Mutating a nanobody against a SUKH-3 domain protein

An isoleucine sits in a surface loop of the target, a SUKH-3 domain-containing protein from Actinomycetes, at a site it shares with methionines, histidines, arginines and glutamates.

Target sequence: MRGPWRMRFAEAGLIMHEAAERFLAEFGGLYVNVHGPGISVARTPFEFDPELLIGEEDRFTAWSEEIGRHIFPLGELDEGRHDLGIDEFSEIYLVDRWAATFGRMPQAMENLVLGVKPRRLTG

Starting nanobody: QVQLQESGGGLVQAGGSLRLSCAASGNILSSYATGWYRQAPGKEREFVAAIYSDGSTIYADSVKGRFTISRDNAKNTVYLQMNSLKPEDTAVYYCASNSKIYWGQGTQVTVSS

Computed backbone of the complex, before any changes:
């Protein structure tokens, strides 16, 4: 998937890695409209479109430095209340003023769909 | 634990050419996009070009048509071929892979008029 956001993120130092490339080739543009009780948290909608995260690059570079991984923007969770990102090992993160992990693909996708609470990262 | 080493900079006359190299230690370039950035004295670093794992490339508008980024996976090395150099291309050039977390020392390119 190639869009104008590639240049914007590259200008901010967020160069899309292979794991993000593969993820977005398969799931880019997907909107998943789930609701209701989940396994450990309520299920909420999510969407994969990096364009939604233009302007939030500093959040991703800051968390990437904090945890030592290259977290690339993917999209939004819960109507934009949280950002989603992916690192070079296909680990999926909730990104906000705090960060949490849904684990690595493919388990991370199941956790998003089924409402499994992501594990909060210290830092 | 990834180390990137830039080389190939130097002094060149306007209109000339240089080829920069970015060699990686460790197991990084076959799985990651690699980009070049540059920083002139007193300015912020700016994006120059990137090559992605699928071989696709992007370029800053200021260098399109003059610079070409390429990769040799066997040598674990990314190259920046710089043609038709201008004095405004004078800068320290850095390569980066997938993240701003890891930067080399850079290589100086000076283009004299």
């Amino acid at each position: 998937m190639r869009g104008p956001w590639r240049m914007r993120f590259a200008e901010a130092g967020l160069i899309m890695h292979e794991a993000a490339e593969r993820f977005l080739a398969e799931f880019g543009g997907l909107y998943v409209n789930v609701h209701g009780p989940g396994i450990s948290v309520a299920r909420t909608p999510f969407e994969f479109d990096p364009e939604l995260l233009i302007g939030e690059e500093d959040r991703f570079t800051a968390w990437s430095e904090e945890i030592g991984r290259h977290i690339f923007p993917l999209g939004e969770l819960d109507e934009g209340r949280h950002d989603l990102g992916i690192d070079e090992f296909s680990e999926i993160y909730l990104v906000d003023r705090w960060a949490a992990t849904f684990g690595r693909m493919p388990q991370a996708m199941e956790n998003l769909v089924l409402g499994v609470k992501p594990r909060r990262l210290t830092g | 634990q990834v180390q990137l080493q830039e080389s190939g900079g130097g002094l060149v006359q306007a209109g000339g050419s240089l080829r920069l190299s970015c060699a990686a230690s460790g197991n990084i370039l076959s799985s990651y996009a690699t980009g070049w950035y540059r920083q002139a004295p007193g300015k912020e670093r700016e994006f120059v070009a990137a090559i992605y794992s699928d071989g696709s490339t992007i370029y800053a508008d200021s260098v399109k048509g003059r610079f070409t980024i390429s990769r040799d996976n066997a040598k674990n090395t990314v190259y920046l071929q710089m043609n038709s150099l201008k004095p405004e291309d004078t800068a320290v050039y850095y390569c980066a892979s997938n993240s701003k977390i890891y930067w080399g020392q850079g290589t100086q390119v000076t283009v004299s008029s």

All structures and binding effects here are computed predictions, not measurements. Numbering runs sequentially along each chain, without an antibody scheme.

Initially, that isoleucine, target I15, meets binder A33 in CDR1, Y37 in the framework and Y52 in CDR2, while CDR3 reaches target H17 and H70. Each variant is built from and compared with the current lead, at first the starting nanobody.

1. Problem: Binder I101, in CDR3, rests against target S64, G68 and R69. What is your call on I101S: keep, cut or indifferent? Solution: Keep; predicted binding improves, and this becomes the current lead. S101 only grazes target E65, while binder N98 trades a backbone hydrogen bond to target H70 for one with I15. A small polar residue may let the loop settle better on this polar patch.

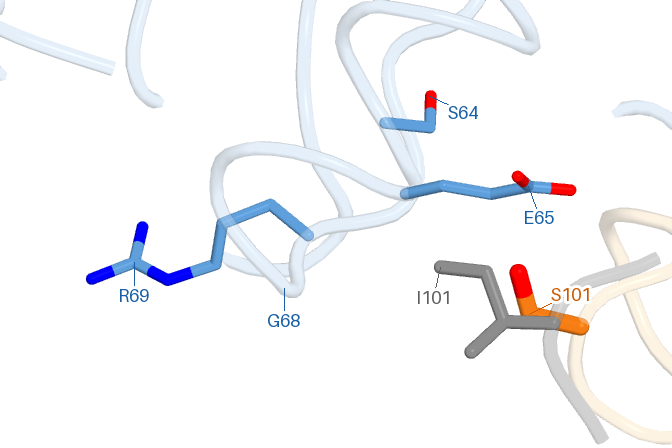
I101S is shown near target S64, E65, G68 and R69, with the old side chain gray, the new one orange and target residues blue. Throughout, dashed lines are the polar contacts of just the one model drawn; the text counts only contacts that most of the models share.

2. Problem: Binder S31 brushes target E18, and binder Y52 lies against target R6, M16 and E21. With S31R and Y52R, is binding tightened or loosened? Solution: Greatly loosened, by the look of the prediction. No reliable bound arrangement emerges. Arginine at 52 might be repelled by target R6, but either mutation could be responsible.

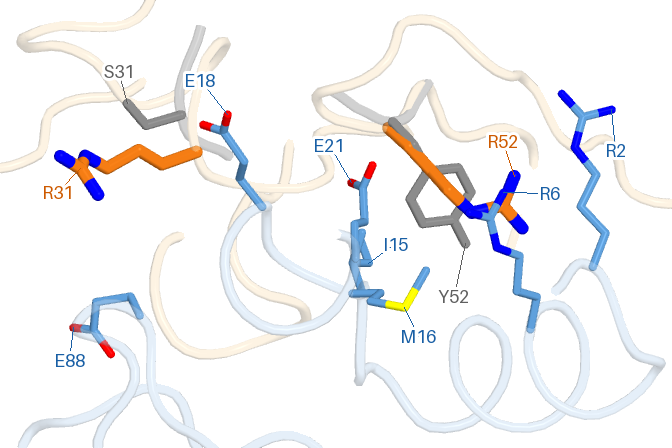
Y52R and S31R are overlaid on the earlier pose near target R6, M16, E18 and E21.

3. Problem: Y52Q removes the binder ring that meets target R6, M16 and E21. In short, what is its expected effect? Solution: It is expected to diminish binding. Q52 hydrogen-bonds to target R6, but the ring's packing disappears, as does binder S56's bond to R6. A polar contact seems a poor substitute for a broad aromatic surface.

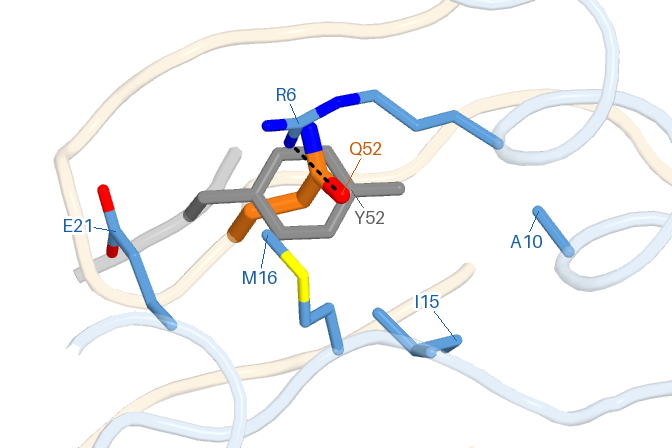
Y52Q is shown with target R6, I15, M16 and E21.

4. Problem: Binder S30 skims target E18, and binder S99 skims target G13 and H70. Would ordering S30D with S99P give you a better binder? Solution: No, a worse one is predicted. D30 stays peripheral and P99 leans on target H70, but backbone bonds from binder N98 to target I15 and binder K100 to target G13 vanish. Rigid proline may distort CDR3, though its effect is not isolated.

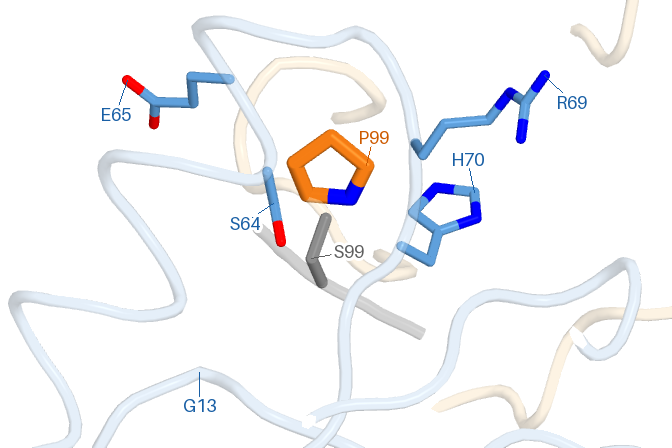
S99P is shown with target G13, R69 and H70.

5. Problem: Binder D54 hydrogen-bonds through its backbone to target E21, despite their like charges, and binder S56 bonds to target R6. Is D54N with S56K deleterious? Solution: Yes, severely so in the model, which finds no dependable complex. Any relief of repulsion may be outweighed by losing an acid and adding a lysine near target R2 and R6.

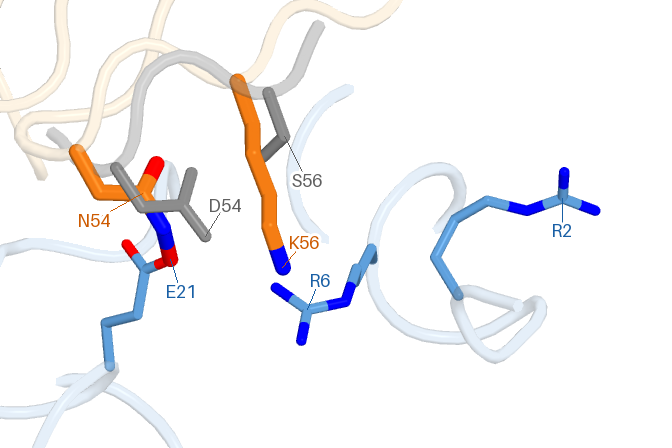
D54N and S56K are shown with target R2, R6 and E21.

6. Problem: Binder S53 touches target E18 and, like binder D54, hydrogen-bonds to target E21. Does binding rise after S53P with D54L? Solution: No, predicted binding falls sharply, and the nanobody cannot be placed with confidence. Proline lacks a backbone NH and leucine is nonpolar, so either could upset this polar turn.

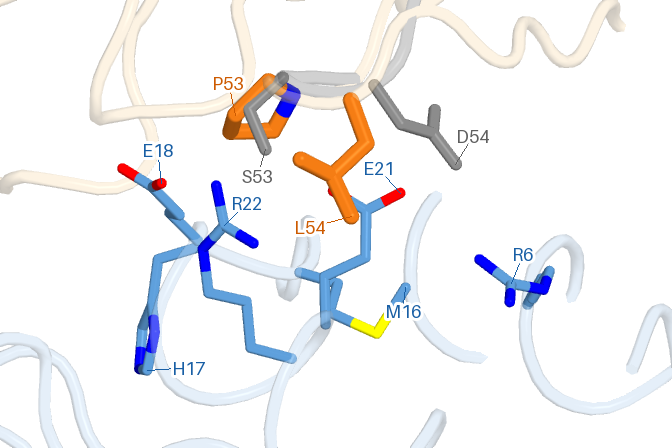
S53P and D54L are shown with target R6, E18, E21 and R22.

7. Problem: Binder S101 lightly touches target E65. Is S101K one to keep, cut or shrug at? Solution: Cut; computed binding worsens greatly. There is no trustworthy complex to inspect. Since serine also outperforms isoleucine, small size may matter more here than a charge complementary to E65.

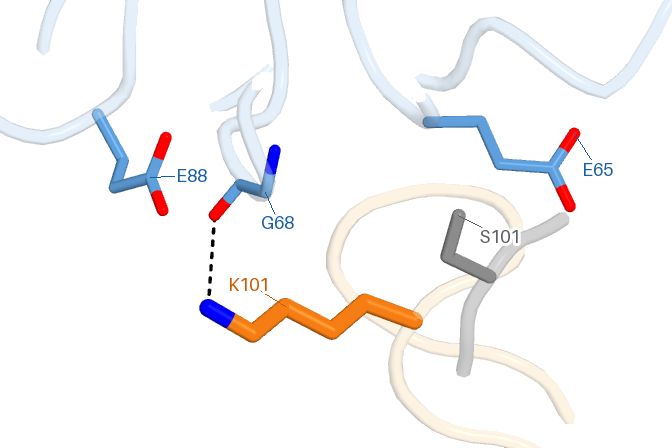
S101K is shown with target E65, G68 and E88.

8. Problem: Binder N98 pairs its backbone with target I15 and rests on target H70. Does N98L tighten or loosen binding? Solution: It looks much looser in the model, with no settled placement. Leucine is similar in size, which suggests that asparagine's polarity or backbone preferences matter.

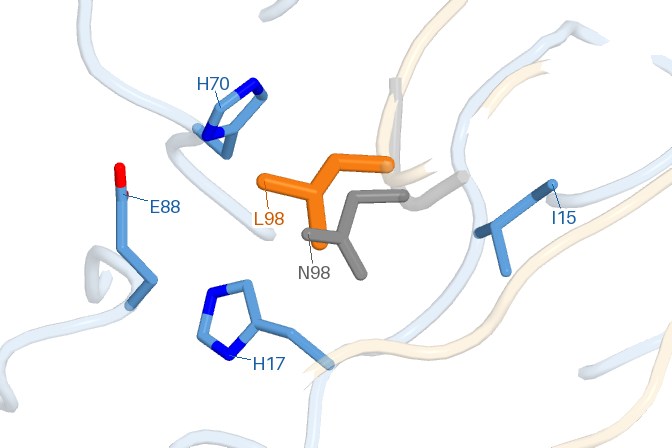
N98L is shown with target I15, H17 and H70.

9. Problem: Binder Y52 covers target R6, M16 and E21, while binder S99 hardly reaches target G13 and H70. What should you expect from Y52S with S99I? Solution: Expect greatly diminished binding. The bound arrangement is uncertain. Losing the ring is a plausible cause, given Y52Q, but S99I may contribute.

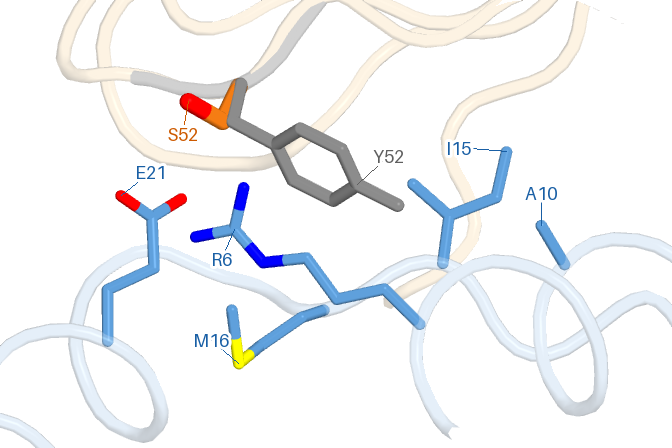
Y52S is overlaid on the earlier pose near target R6, I15, M16 and E21.

10. Problem: Binder S53 sits against target E18 and hydrogen-bonds to E21. Would S53D be a better binder to order? Solution: No, it is predicted to be far worse. No convincing complex forms, probably because the mutation puts a negative charge beside two glutamates.

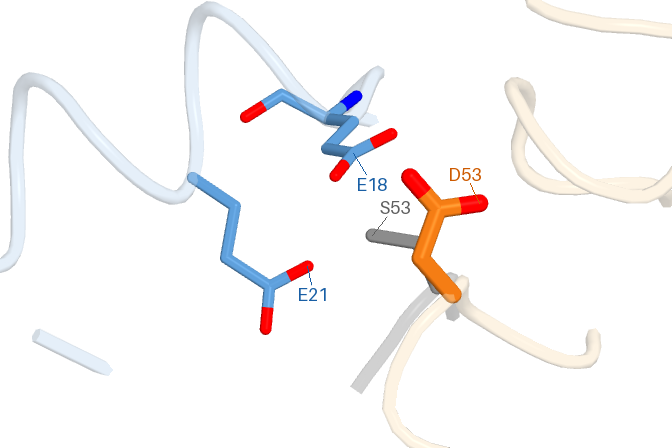
S53D is shown with target E18 and E21.

11. Problem: Y52F removes the hydroxyl from the binder ring lying on target R6, M16 and E21. Is it deleterious? Solution: No, it is predicted to be advantageous and joins the current lead. F52 keeps target R6 and M16 and meets I15 in place of E21. A plain aromatic ring likely suits these greasy neighbors and the hydrocarbon stem of the arginine.

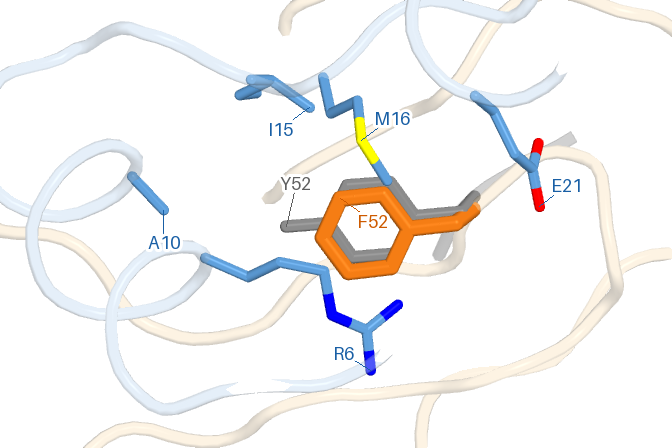
Y52F is shown with target R6, I15, M16 and E21.

12. Problem: In the current lead, binder S31 hydrogen-bonds to target E18. Determine whether binding rises after S31I. Solution: No, predicted binding stays about flat, and the lead is unchanged. I31 makes no lasting contact, while binder N98 gains a hydrogen bond to target H70. The serine's bond appears dispensable.

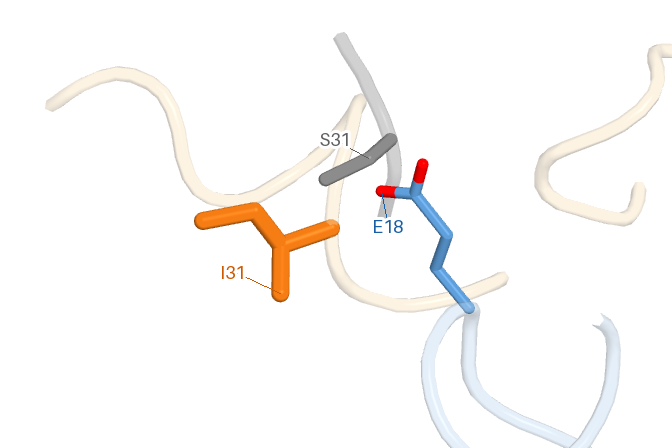
S31I is shown with target E18.

13. Problem: Binder D54 now presses against target E21 as well as bonding to it through the backbone. Keep, cut or indifferent for D54I? Solution: Cut; modelled binding is much worse, with no reliable placement. Despite the neighboring acid, aspartate may support a turn that branched, nonpolar isoleucine cannot.

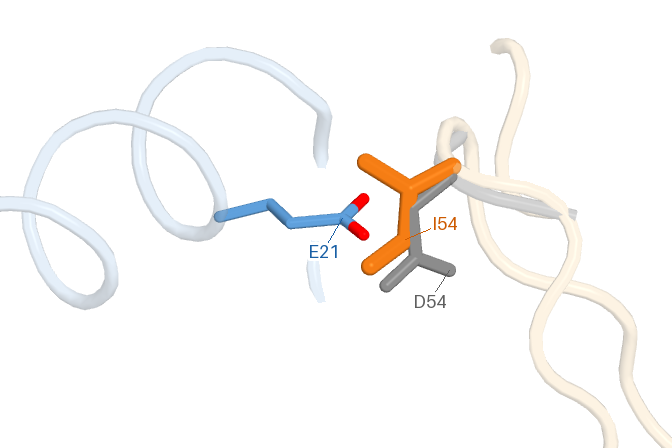
D54I is shown with target E21.

14. Problem: Binder N98 lies against target H17 and H70, its backbone bonded to target I15. Is binding tighter or looser with N98K? Solution: Far looser, going by the prediction, which yields no credible complex. Together with N98L, this suggests that the space by the histidines favors a compact, neutral, polar residue.

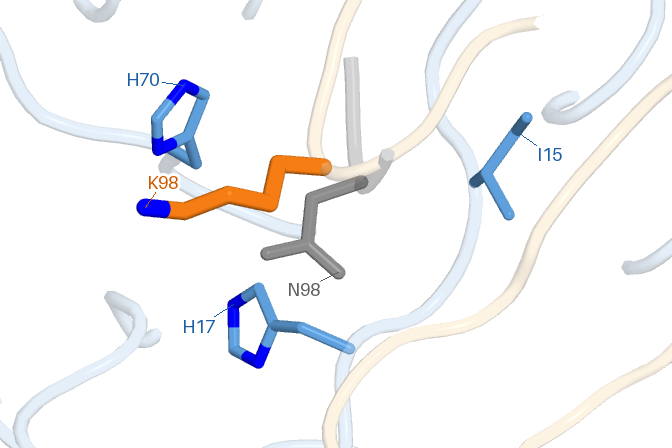
N98K is shown with target I15, H17 and H70.

15. Problem: Binder Y59, in CDR2, only grazes target M7. Briefly, what is the expected effect of Y59N? Solution: Essentially none is expected, and the lead keeps tyrosine. N59 grazes M7 too, so the ring probably contributes little to the interface.

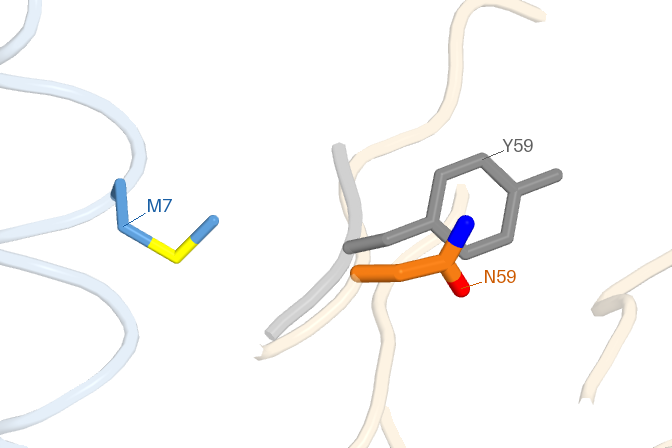
Y59N is shown with target M7.

16. Problem: Binder D54 holds target E21 by packing and a backbone bond, with their acids close together. Would ordering D54Y get you a better binder? Solution: No, a far worse one is predicted, and its placement is unresolved. As with D54I, a bulkier, uncharged side chain seems ill suited to this turn.

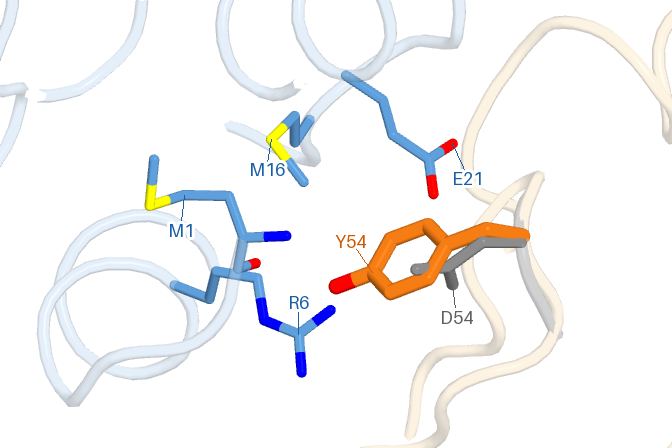
D54Y is overlaid on the earlier pose near target R6, M16 and E21.

17. Problem: Binder S53 contacts target E18 and bonds through its backbone to target E21. Is S53R deleterious? Solution: Yes, strongly, as computed. R53 forms a salt bridge with target E18 but approaches positively charged target R22, and binder D54 loses its bond and packing with E21. The new ion pair apparently cannot repay that disruption.

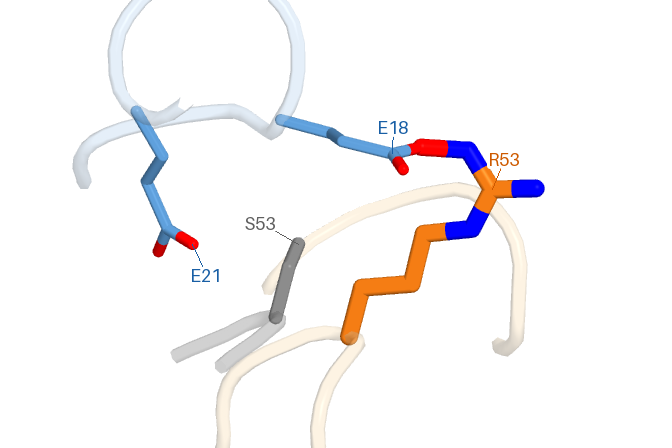
S53R is shown with target E18 and E21.

18. Problem: Binder S31 hydrogen-bonds to target E18, and binder A33 skims target I15, M16 and H17. Does binding rise after S31I with A33G? Solution: Yes, predicted binding rises, and both mutations enter the current lead. I31 bonds backbone to backbone with target E18, while G33's contacts remain light. Binder Y32 gains target H70 and binder S56 bonds to target R2, although binder N98 loses its contacts with I15 and H17. Because S31I alone is neutral, A33G appears to make the difference, alone or with I31, perhaps by letting CDR1 shift.

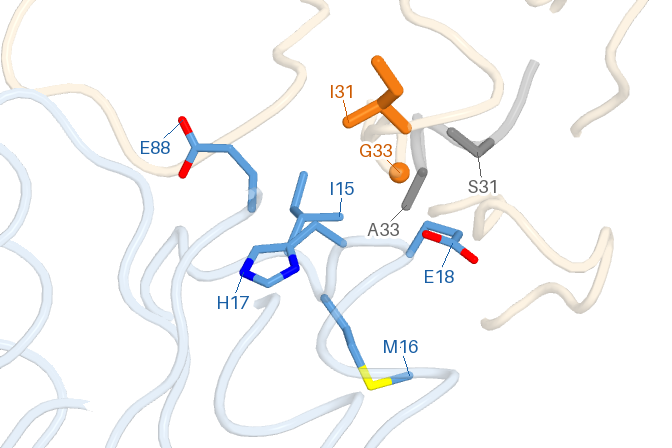
S31I and A33G are shown with target I15, M16, H17 and E18.

The best design overall carries S31I, A33G, Y52F and I101S. Its interface is modelled with confidence, and it is predicted to bind far better than the start.

Final sequence: QVQLQESGGGLVQAGGSLRLSCAASGNILSIYGTGWYRQAPGKEREFVAAIFSDGSTIYADSVKGRFTISRDNAKNTVYLQMNSLKPEDTAVYYCASNSKSYWGQGTQVTVSS

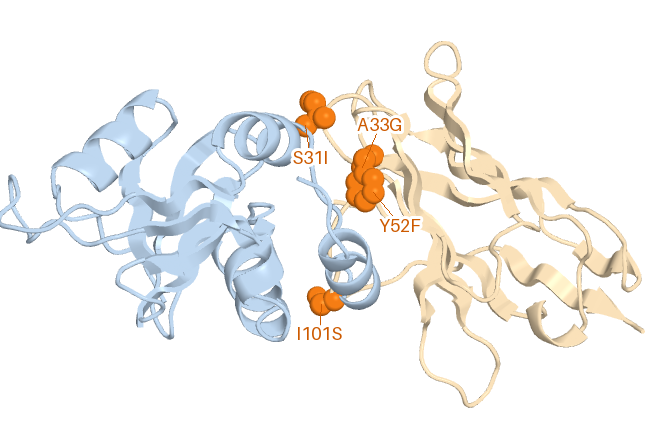
The final complex shows the target in pale blue and the binder in pale orange, with side chains that differ from the start as orange spheres.

What does this target want? The predictions favor an aromatic ring at binder position 52, preferably phenylalanine, against target R6, I15 and M16. Binder Y37, F47 and I58 extend that packing across target M7, A10 and I15, though no mutation tests them. Beside target E18 and E21, the favored binder turn keeps small, polar S53 and D54, with D54 finally forming a salt bridge to target R2 and binder S56 bonding to R2 and R6.

Elsewhere on the binder, the predictions favor asparagine at 98 against target H70, serine at 101 bonding to target E65, and glycine at 33 alongside I31. Positions 31 and 59 tolerate the single mutations tried. The models argue against removing the ring at 52, placing either charge at 53, adding hydrophobic bulk at 54, using leucine at 98, or putting lysine at 98 or 101, even where an opposite charge on the target looks inviting.